# A nanobody meets an HdeA/HdeB family protein, one step at a time

The target is an HdeA/HdeB family protein from Hyphomicrobiales, and its sequence reads: MFFRNALVAATVSFSAFAAHAADPIGIPACDDFLTKYEACISGKVPEAQKSMFQGQIDQMRKSWTDLAKNPQTKPSMEAMCKSSSDQMKTAVSAYGCTF

The binder is a nanobody, numbered straight through from its first residue, and it starts as: QVQLQESGGGLVQAGGSLRLSCAASGSSLNIVVSGWYRQAPGKEREFVAGIGSSGDTKYADSVKGRFTISRDNAKNTVYLQMNSLKPEDTAVYYCAVFVLRRIGRDVPIFTVDGYWGQGTQVTVSS

Folding the sequences together gives this model.
Amino acid sequence: MFFRNALVAATVSFSAFAAHAADPIGIPACDDFLTKYEACISGKVPEAQKSMFQGQIDQMRKSWTDLAKNPQTKPSMEAMCKSSSDQMKTAVSAYGCTF
Amino acid sequence: QVQLQESGGGLVQAGGSLRLSCAASGSSLNIVVSGWYRQAPGKEREFVAGIGSSGDTKYADSVKGRFTISRDNAKNTVYLQMNSLKPEDTAVYYCAVFVLRRIGRDVPIFTVDGYWGQGTQVTVSS
Repeated sequence: MFFRNALVAATVSFSAFAAHAADPIGIPACDDFLTKYEACISGKVPEAQKSMFQGQIDQMRKSWTDLAKNPQTKPSMEAMCKSSSDQMKTAVSAYGCTF
Repeated sequence: QVQLQESGGGLVQAGGSLRLSCAASGSSLNIVVSGWYRQAPGKEREFVAGIGSSGDTKYADSVKGRFTISRDNAKNTVYLQMNSLKPEDTAVYYCAVFVLRRIGRDVPIFTVDGYWGQGTQVTVSS
């Protein structure tokens, strides 16, 4: 009776992307922005270039994650994410990503 | 690539006031957060106050109502006004700034780089 395991396997191909997106920073201002930003950018880049741009986006998320885990910088992360998203807004909107 | 110059520290009696300044210099500064931190003898460095480029502020509970963070964008300078100083405020005070930098040419991809000052001593005598 592995047809039920096959149904779980059928969701795995899309769960790999969802599992990547399930590593939140833990700060709503950061996570809300990054989730929408990553979804939009990934949806607009040409297929042949997606892995390269995903690597750069992952590096950006890692840098914010590292600052959020540092007890000294964590208190500033809400302001940092709000200010960064505000300053990125013009470039992101010009690329066709509004949110 | 960013240099920070802290000033305004010194010796003051309890109940007194000091104003710290931190001037940032460097090319193409896109500062998203500036902050003040402090380290007392034998203690870990702790957050004191932060200000975002959108104007949002945050303070440690121990300084709320006594300290005010502000900035002058024209001078790339952040200030910490410290009023009603207590001996417990004695520490080396550090400035930090976080700068947004675009790394993607066509796709709008960015990173944030952090820079720290060398510190200025604040001593509050009883």

Every structure and every verdict on binding here comes from computation, and no experiment stands behind any of it.

## Step 1: V107I, I109L, G114L

We begin in CDR3, the nanobody's long third loop, with three mutations at once. In the starting design, V107 rests against the target's I41, F53 and Y95, I109 against F53 and Q56, and G114 has no steady contact.

Modeling suggests that, upon V107I, I109L and G114L together, the binder gains affinity for the target. This is now the current lead. I107 reaches V45, Q49 and F53, L109 keeps its two partners, and L114 just grazes L67 and T73. Larger greasy side chains at 107 and 114 may help, but the three changes can't be separated.

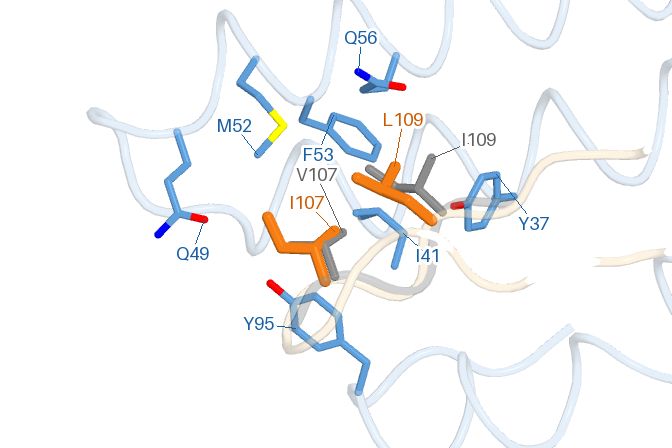
V107I and I109L in close-up, with the old side chains in gray, the new ones in orange and target residues in blue, among them I41, Q49, F53 and Q56. Throughout, dashed lines are the polar contacts of just the one model drawn; the discussion ignores those that don't recur across predictions.

## Step 2: N30V, S53I, P108G

Next come three loops. N30 in CDR1 hydrogen-bonds to the target's Q87. S53 in CDR2 hydrogen-bonds to S83 and Q87. P108 in CDR3 lies against I41, A91, V92 and Y95, while its backbone bonds to the target's Y37.

With N30V, S53I and P108G in place, the binder is predicted to underperform the current lead by a wide margin, so the lead stands. V30 and I53 swap side-chain hydrogen bonds for greasy contact with Q87, joined by S83 at I53. G108 keeps only backbone bonds, to Y37 and Y95. Glycine has no side chain to replace proline's contacts, which may be part of the trouble.

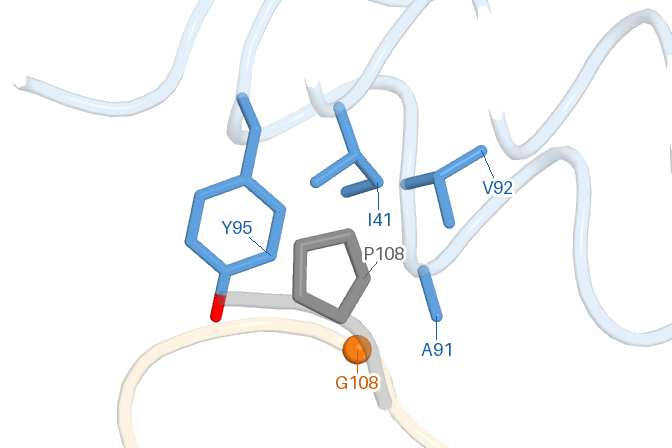
P108G in close-up, with the target's I41, A91, V92 and Y95.

## Step 3: I103L, D106F, L114Y

All three mutations are in CDR3, at positions that do little in the current lead. I103 brushes the target's Q56, D106 brushes Y95, and L114 brushes L67 and T73.

When I103L, D106F and L114Y are introduced, the predicted complex with the target is much weaker, and the lead is unchanged. Yet Y114 now sits firmly against L67 and T73, and F106 gains a backbone hydrogen bond to Y95. L103 touches nothing steadily. Elsewhere, the binder's K58 lets go of P75 and F98 lets go of L67. Those lost contacts may matter, though they hardly explain so large a drop.

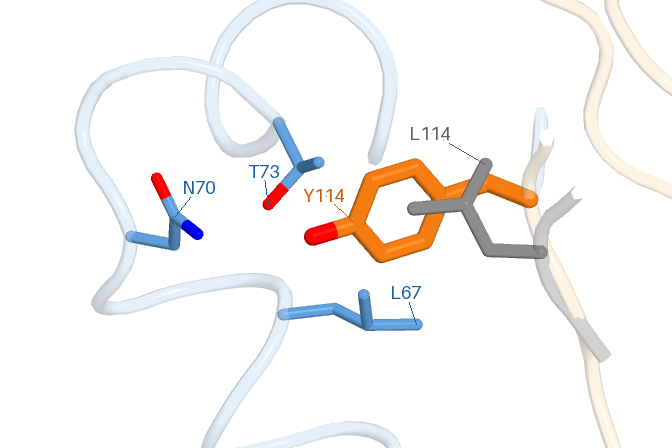
L114Y in close-up, with the target's L67, N70 and T73.

## Step 4: R102V, P108Y, L114N

We stay in CDR3. R102 only skims the target's A91, P108 has the broad contacts we met in step 2, and L114 grazes L67 and T73.

Enter R102V, P108Y and L114N; relative to the current lead, predicted binding deteriorates badly, and the mutations are dropped. V102 has no steady contact, and N114 grazes the same pair as before. Y108 meets F53 and A91 and bonds through its backbone to Q56, but gives up I41, V92 and Y95. Neighboring I107 also loses V45 and F53. The likely cost is this lost hydrophobic contact, with no single mutation to blame.

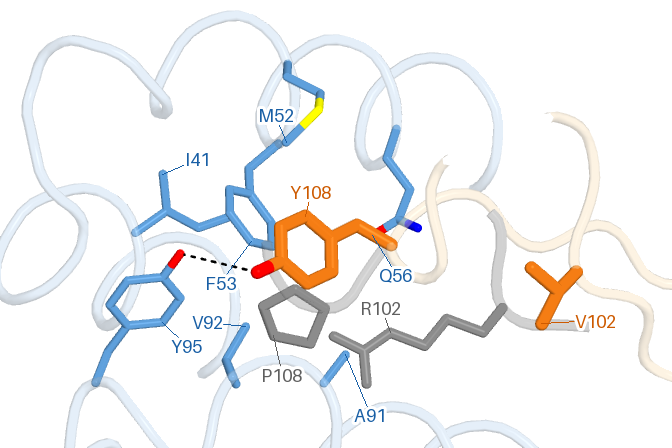
P108Y and R102V in close-up, with target residues including I41, F53, A91, V92 and Y95.

## Step 5: V32L, S53G, V112F

Here one mutation falls in each loop. V32 in CDR1 leans on the target's S83 and bonds to it through its backbone. S53 in CDR2 hydrogen-bonds to S83 and Q87. V112 in CDR3 touches W64 and M80.

One would expect the variant with V32L, S53G and V112F, compared with the current lead, to bind the target about as tightly. The lead stays as it was. L32 adds M80, G53 keeps only its backbone bond to S83, and F112 spreads over M60, W64, M80, S84 and M88. Perhaps the wider aromatic contact offsets the hydrogen bonds lost at 53, but a bundle can't prove it.

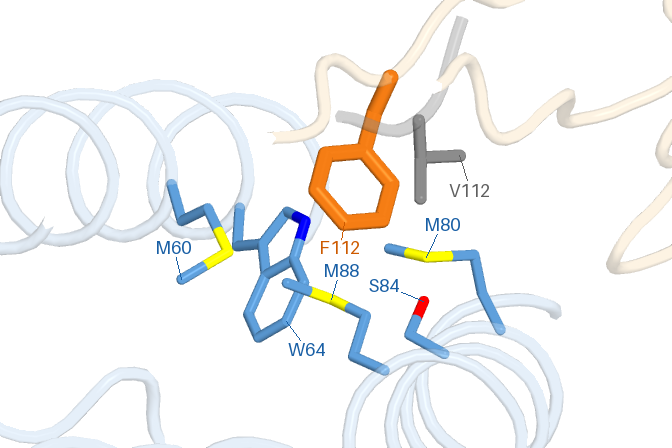
V112F in close-up, with the target's M60, W64, M80, S84 and M88.

## Step 6: G104S

This is a single mutation, in a stretch of CDR3 where G104 makes no steady contact with the target.

The predicted effect of G104S on binding, judged against the current lead, is an improvement, and the serine is carried forward. S104 touches the target no more than glycine did. The one recorded gain is indirect: L109 now also reaches M52. The contacts don't tell us how a serine at 104 would bring that about.

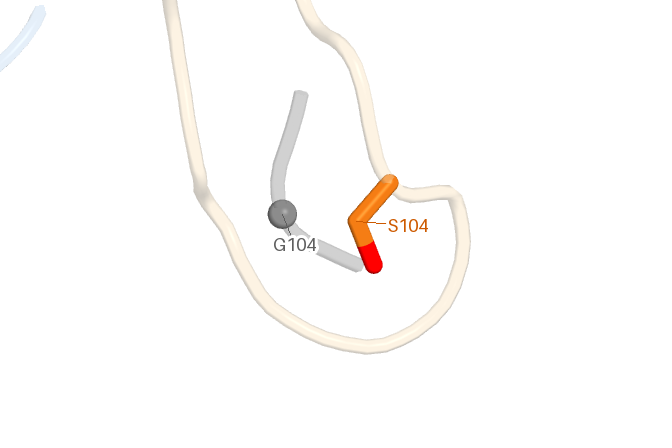
G104S in close-up, with no target residue close enough to be drawn.

## Step 7: L114F

Another single mutation, near the end of CDR3. L114 lightly touches the target's L67 and T73.

Modeling suggests that, upon L114F, the binder retains its affinity for the target, so the current lead keeps its leucine. F114 makes firmer contact with T73 but no steady one with L67. Both side chains are hydrophobic, which may be why they're interchangeable here.

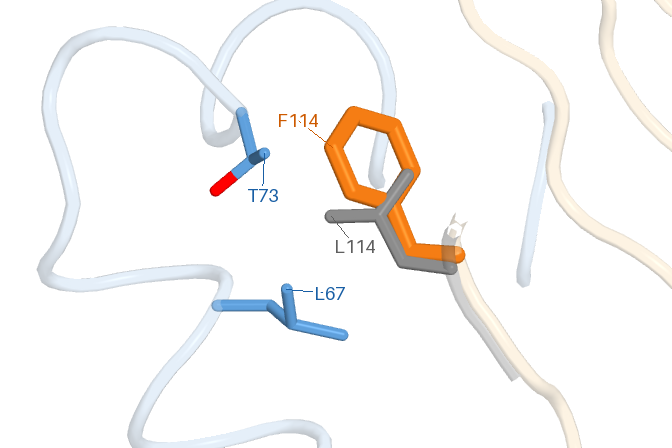
L114F in close-up, with the target's L67 and T73.

## Step 8: P108T, L109K, V112M

These three mutations run along the part of CDR3 that faces the target. In the current lead, P108 lies against F53, A91 and Y95, L109 against M52, F53 and Q56, and V112 against M80.

With P108T, L109K and V112M in place, the binder is predicted to fall far short of the current lead, which stands. The model can't place this variant reliably, so there are no new contacts to read. A plausible problem is K109, which brings a positive charge to a spot where leucine sat against greasy M52 and F53.

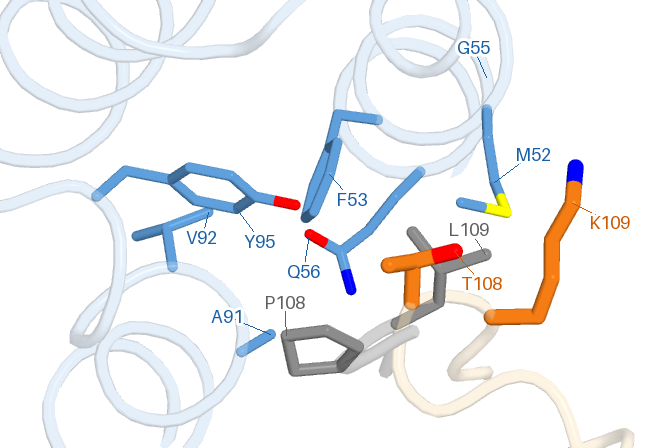
P108T and L109K in close-up, with target residues including M52, F53, Q56, A91 and Y95.

## Step 9: V33A, I107V, V112I

V33 in CDR1 sits against the target's A79 and M80. In CDR3, I107 covers Q49, M52 and F53, and V112 meets M80.

When V33A, I107V and V112I are introduced, the predicted complex is much weaker, and none is kept. A33 holds only M80 and V107 only F53, while I112 adds W64. Two side chains have shrunk and lost contact, which probably outweighs the gain at 112.

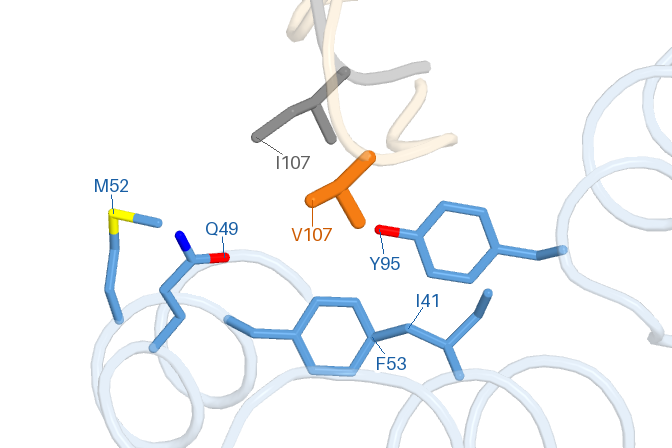
I107V in close-up, with the target's I41, Q49, M52, F53 and Y95.

## Step 10: L100I, P108M, V112I

CDR3 again. L100 rests against the target's S84, Q87 and M88, P108 against F53, A91 and Y95, and V112 against M80.

Enter L100I, P108M and V112I; relative to the current lead, predicted binding deteriorates sharply, and the lead is untouched. On contacts alone, that's a surprise. I100 keeps all three partners, M108 adds V92 and a backbone bond to Y37, and I112 adds W64 and M88. The only recorded loss is I107's touch on Q49. The contacts don't account for this result.

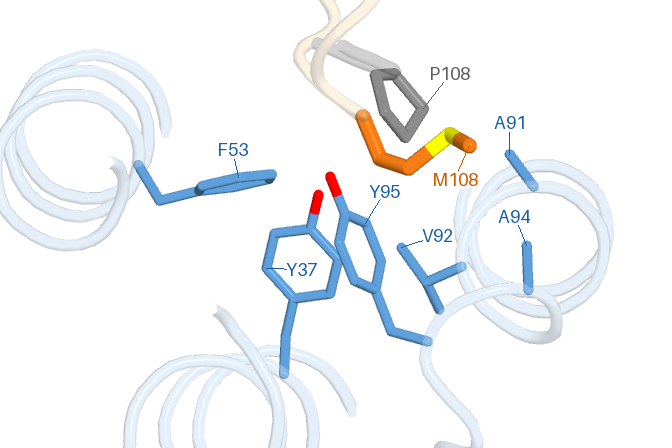
P108M in close-up, with target residues including Y37, F53, A91, V92 and Y95.

## Step 11: N30V, P108L, L109A

N30 hydrogen-bonds to the target's Q87. P108 lies against F53, A91 and Y95, and L109 against M52, F53 and Q56.

One would expect the variant with N30V, P108L and L109A, compared with the current lead, to bind the target far more weakly. The lead holds. V30 only rests against Q87. L108 touches more than proline did, adding Y37 and V92, but A109 merely skims Y37 and Q56. Alanine is probably too small to fill leucine's place, though the bundle leaves that open.

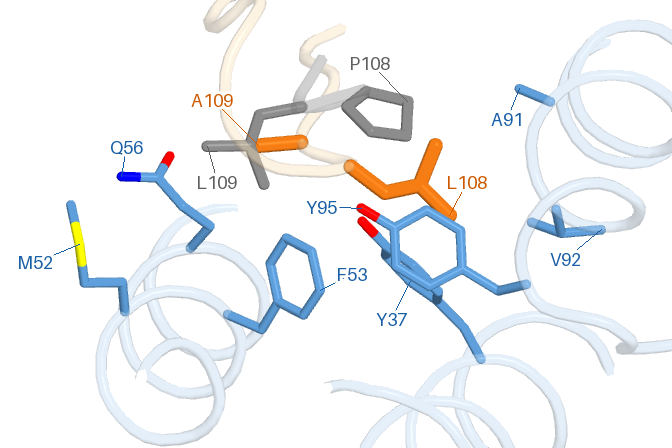
P108L and L109A in close-up, with target residues including Y37, M52, F53, Q56 and A91.

## Step 12: V33L

One mutation, in CDR1. V33 sits against the target's A79 and M80.

The predicted effect of V33L on binding, judged against the current lead, is a large reduction, and valine stays. This time nothing else changed, so the result belongs to V33L. L33 keeps both partners and adds S76, but S53 loses its hydrogen bond to S83, I107 loses Q49, and L109 loses M52. The bulkier leucine may disturb its neighbors' fit.

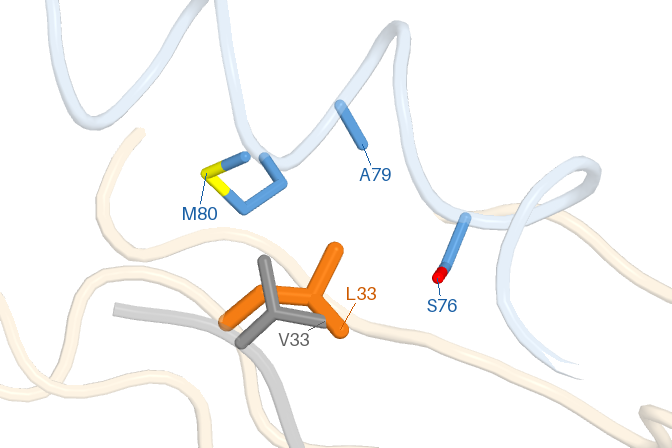
V33L in close-up, with the target's S76, A79 and M80.

## Step 13: S53T, F98V, L109Y

S53 hydrogen-bonds to the target's S83. F98, early in CDR3, covers L67, T73, S76 and M80, and L109 meets M52, F53 and Q56.

Modeling suggests that, upon S53T, F98V and L109Y together, the binder loses much of its affinity for the target, and the current lead remains. T53 keeps the bond to S83, V98 holds only M80, and Y109 trades M52 and F53 for G55. Less hydrophobic contact at 98 and 109 is the likely cost, in shares we can't assign.

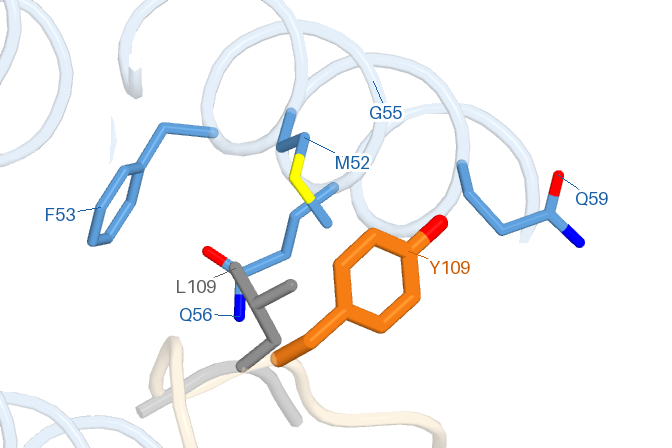
L109Y in close-up, with the target's M52, F53, G55, Q56 and Q59.

## Step 14: G52Y, V112I, L114V

G52 in CDR2 skims the target's A79 and S83. In CDR3, V112 meets M80, and L114 brushes L67 and T73.

With G52Y, V112I and L114V in place, the binder is predicted to trail the current lead badly, so nothing carries over. Locally, contact grows: Y52 settles on A79, I112 adds W64 and L67, and V114 holds L67. Meanwhile I107 loses Q49 and L109 loses M52. Those losses may contribute, but the contacts don't settle the matter.

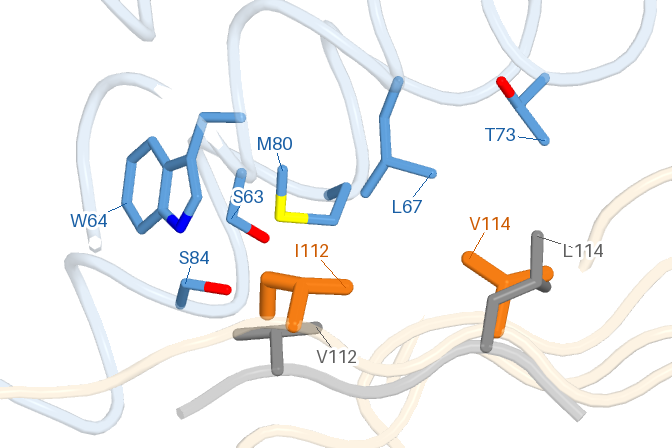
V112I and L114V in close-up, with target residues including S63, W64, L67 and M80.

## Step 15: G52T, D106S, L109I

G52 still skims the target's A79 and S83, D106 has no steady contact, and L109 meets M52, F53 and Q56.

When G52T, D106S and L109I are introduced, the predicted complex with the target is tighter, and all three enter the current lead. Position 109 is back to its original isoleucine. Direct contacts at the three sites are unchanged. K58 gains a side-chain hydrogen bond to the backbone of P75, while S53 loses its bond to S83 and F98 loses L67 and T73. The contacts offer no clear reason for the gain.

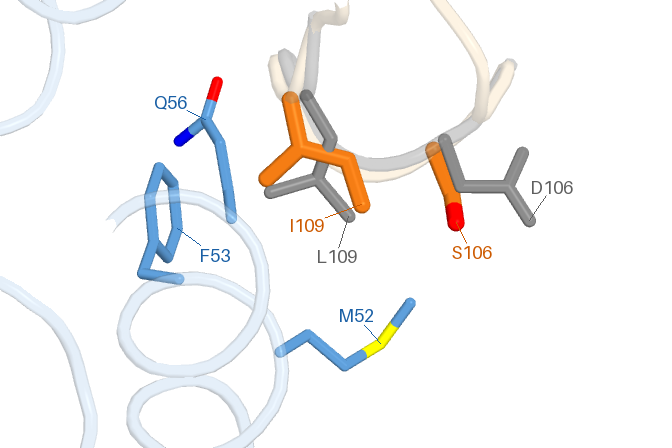
L109I and D106S in close-up, with the target's M52, F53 and Q56.

## Step 16: F98A, I107L, V112M

F98 now rests against the target's S76 and M80, I107 against Q49, M52 and F53, and V112 against M80.

Enter F98A, I107L and V112M; relative to the current lead, predicted binding deteriorates, and the lead stands. A98 keeps M80 but loses S76, L107 loses F53, and M112 still meets M80. Alanine's small size probably costs contact at 98, though the other two mutations may share the blame.

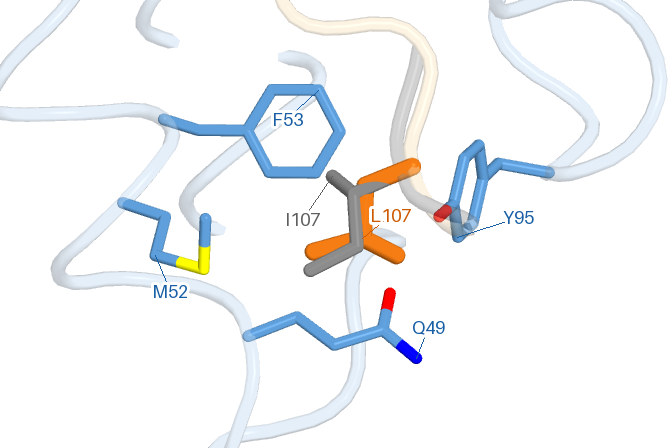
I107L in close-up, with the target's Q49, M52, F53 and Y95.

## Step 17: K58R, I109W, F110E

K58 in CDR2 rests on the target's P75 and bonds to its backbone. I109 meets M52, F53 and Q56. F110 sits against M88 and A91, with a backbone bond to Q56.

One would expect the variant with K58R, I109W and F110E, compared with the current lead, to bind the target much more weakly. It isn't kept, and its modeled placement is too uncertain to read contacts from. E110 would put a negative charge where an aromatic ring met hydrophobic M88 and A91, a likely penalty.

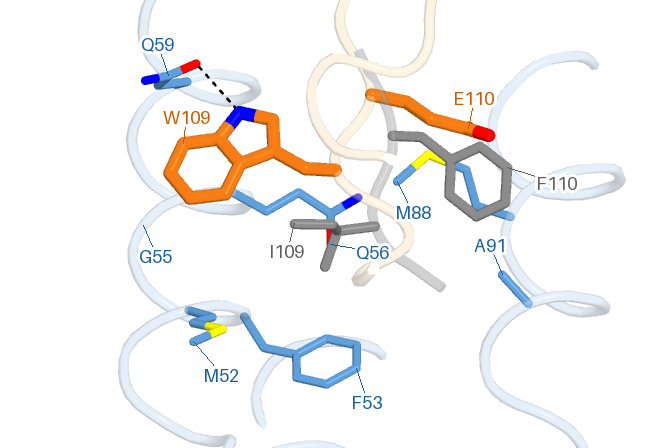
I109W and F110E in close-up, with target residues including M52, F53, Q56, M88 and A91.

## Where the design ends up

The best design is the lead from step 15. It differs from the start by G52T, G104S, D106S, V107I and G114L, and it is predicted to bind far more tightly than the start: QVQLQESGGGLVQAGGSLRLSCAASGSSLNIVVSGWYRQAPGKEREFVAGITSSGDTKYADSVKGRFTISRDNAKNTVYLQMNSLKPEDTAVYYCAVFVLRRISRSIPIFTVDLYWGQGTQVTVSS

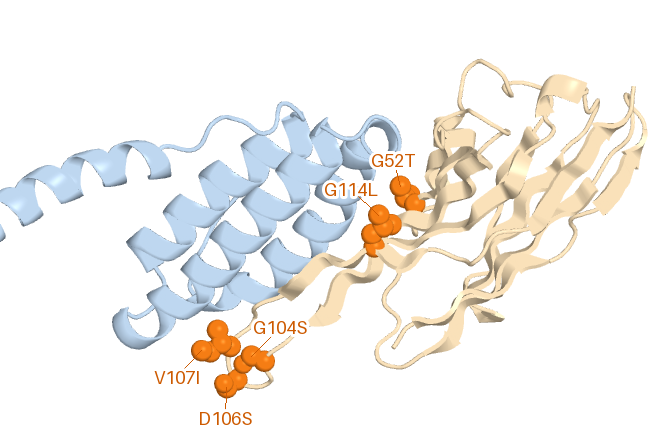
The whole final complex, with the target in pale blue, the binder in pale orange, and the side chains that differ from the start as orange spheres.

## What this target wants from a binder

The predictions favor a greasy CDR3 held against the target's helices. At 107, isoleucine covers Q49, M52 and F53; valine and leucine there both appear in weaker bundles. At 109, isoleucine and leucine both serve, while alanine, lysine, tyrosine and tryptophan all sit in bundles that fall far behind. F110 meets M88 and A91, and F98 meets S76 and M80. Keeping both aromatic looks prudent, though neither was tested alone.

P108 is best left alone. Glycine, tyrosine, threonine, methionine and leucine all came in losing company, even when they touched more of the target. So more contact isn't a reliable guide.

The clearest lessons come from single mutations. V33 should stay valine, since leucine alone is predicted to cost a great deal. Position 114 accepts leucine or phenylalanine, and serine at 104 helps for reasons the contacts don't show. At 112, valine is the safe choice: phenylalanine came in a neutral bundle, isoleucine and methionine only in losing ones.

Around the rim, polar groups have a place: N30 bonds to Q87, and K58 to the backbone of P75. What to avoid, on these predictions, is charge at 109 or 110, shrinkage at 98 or 109, and extra bulk at 33.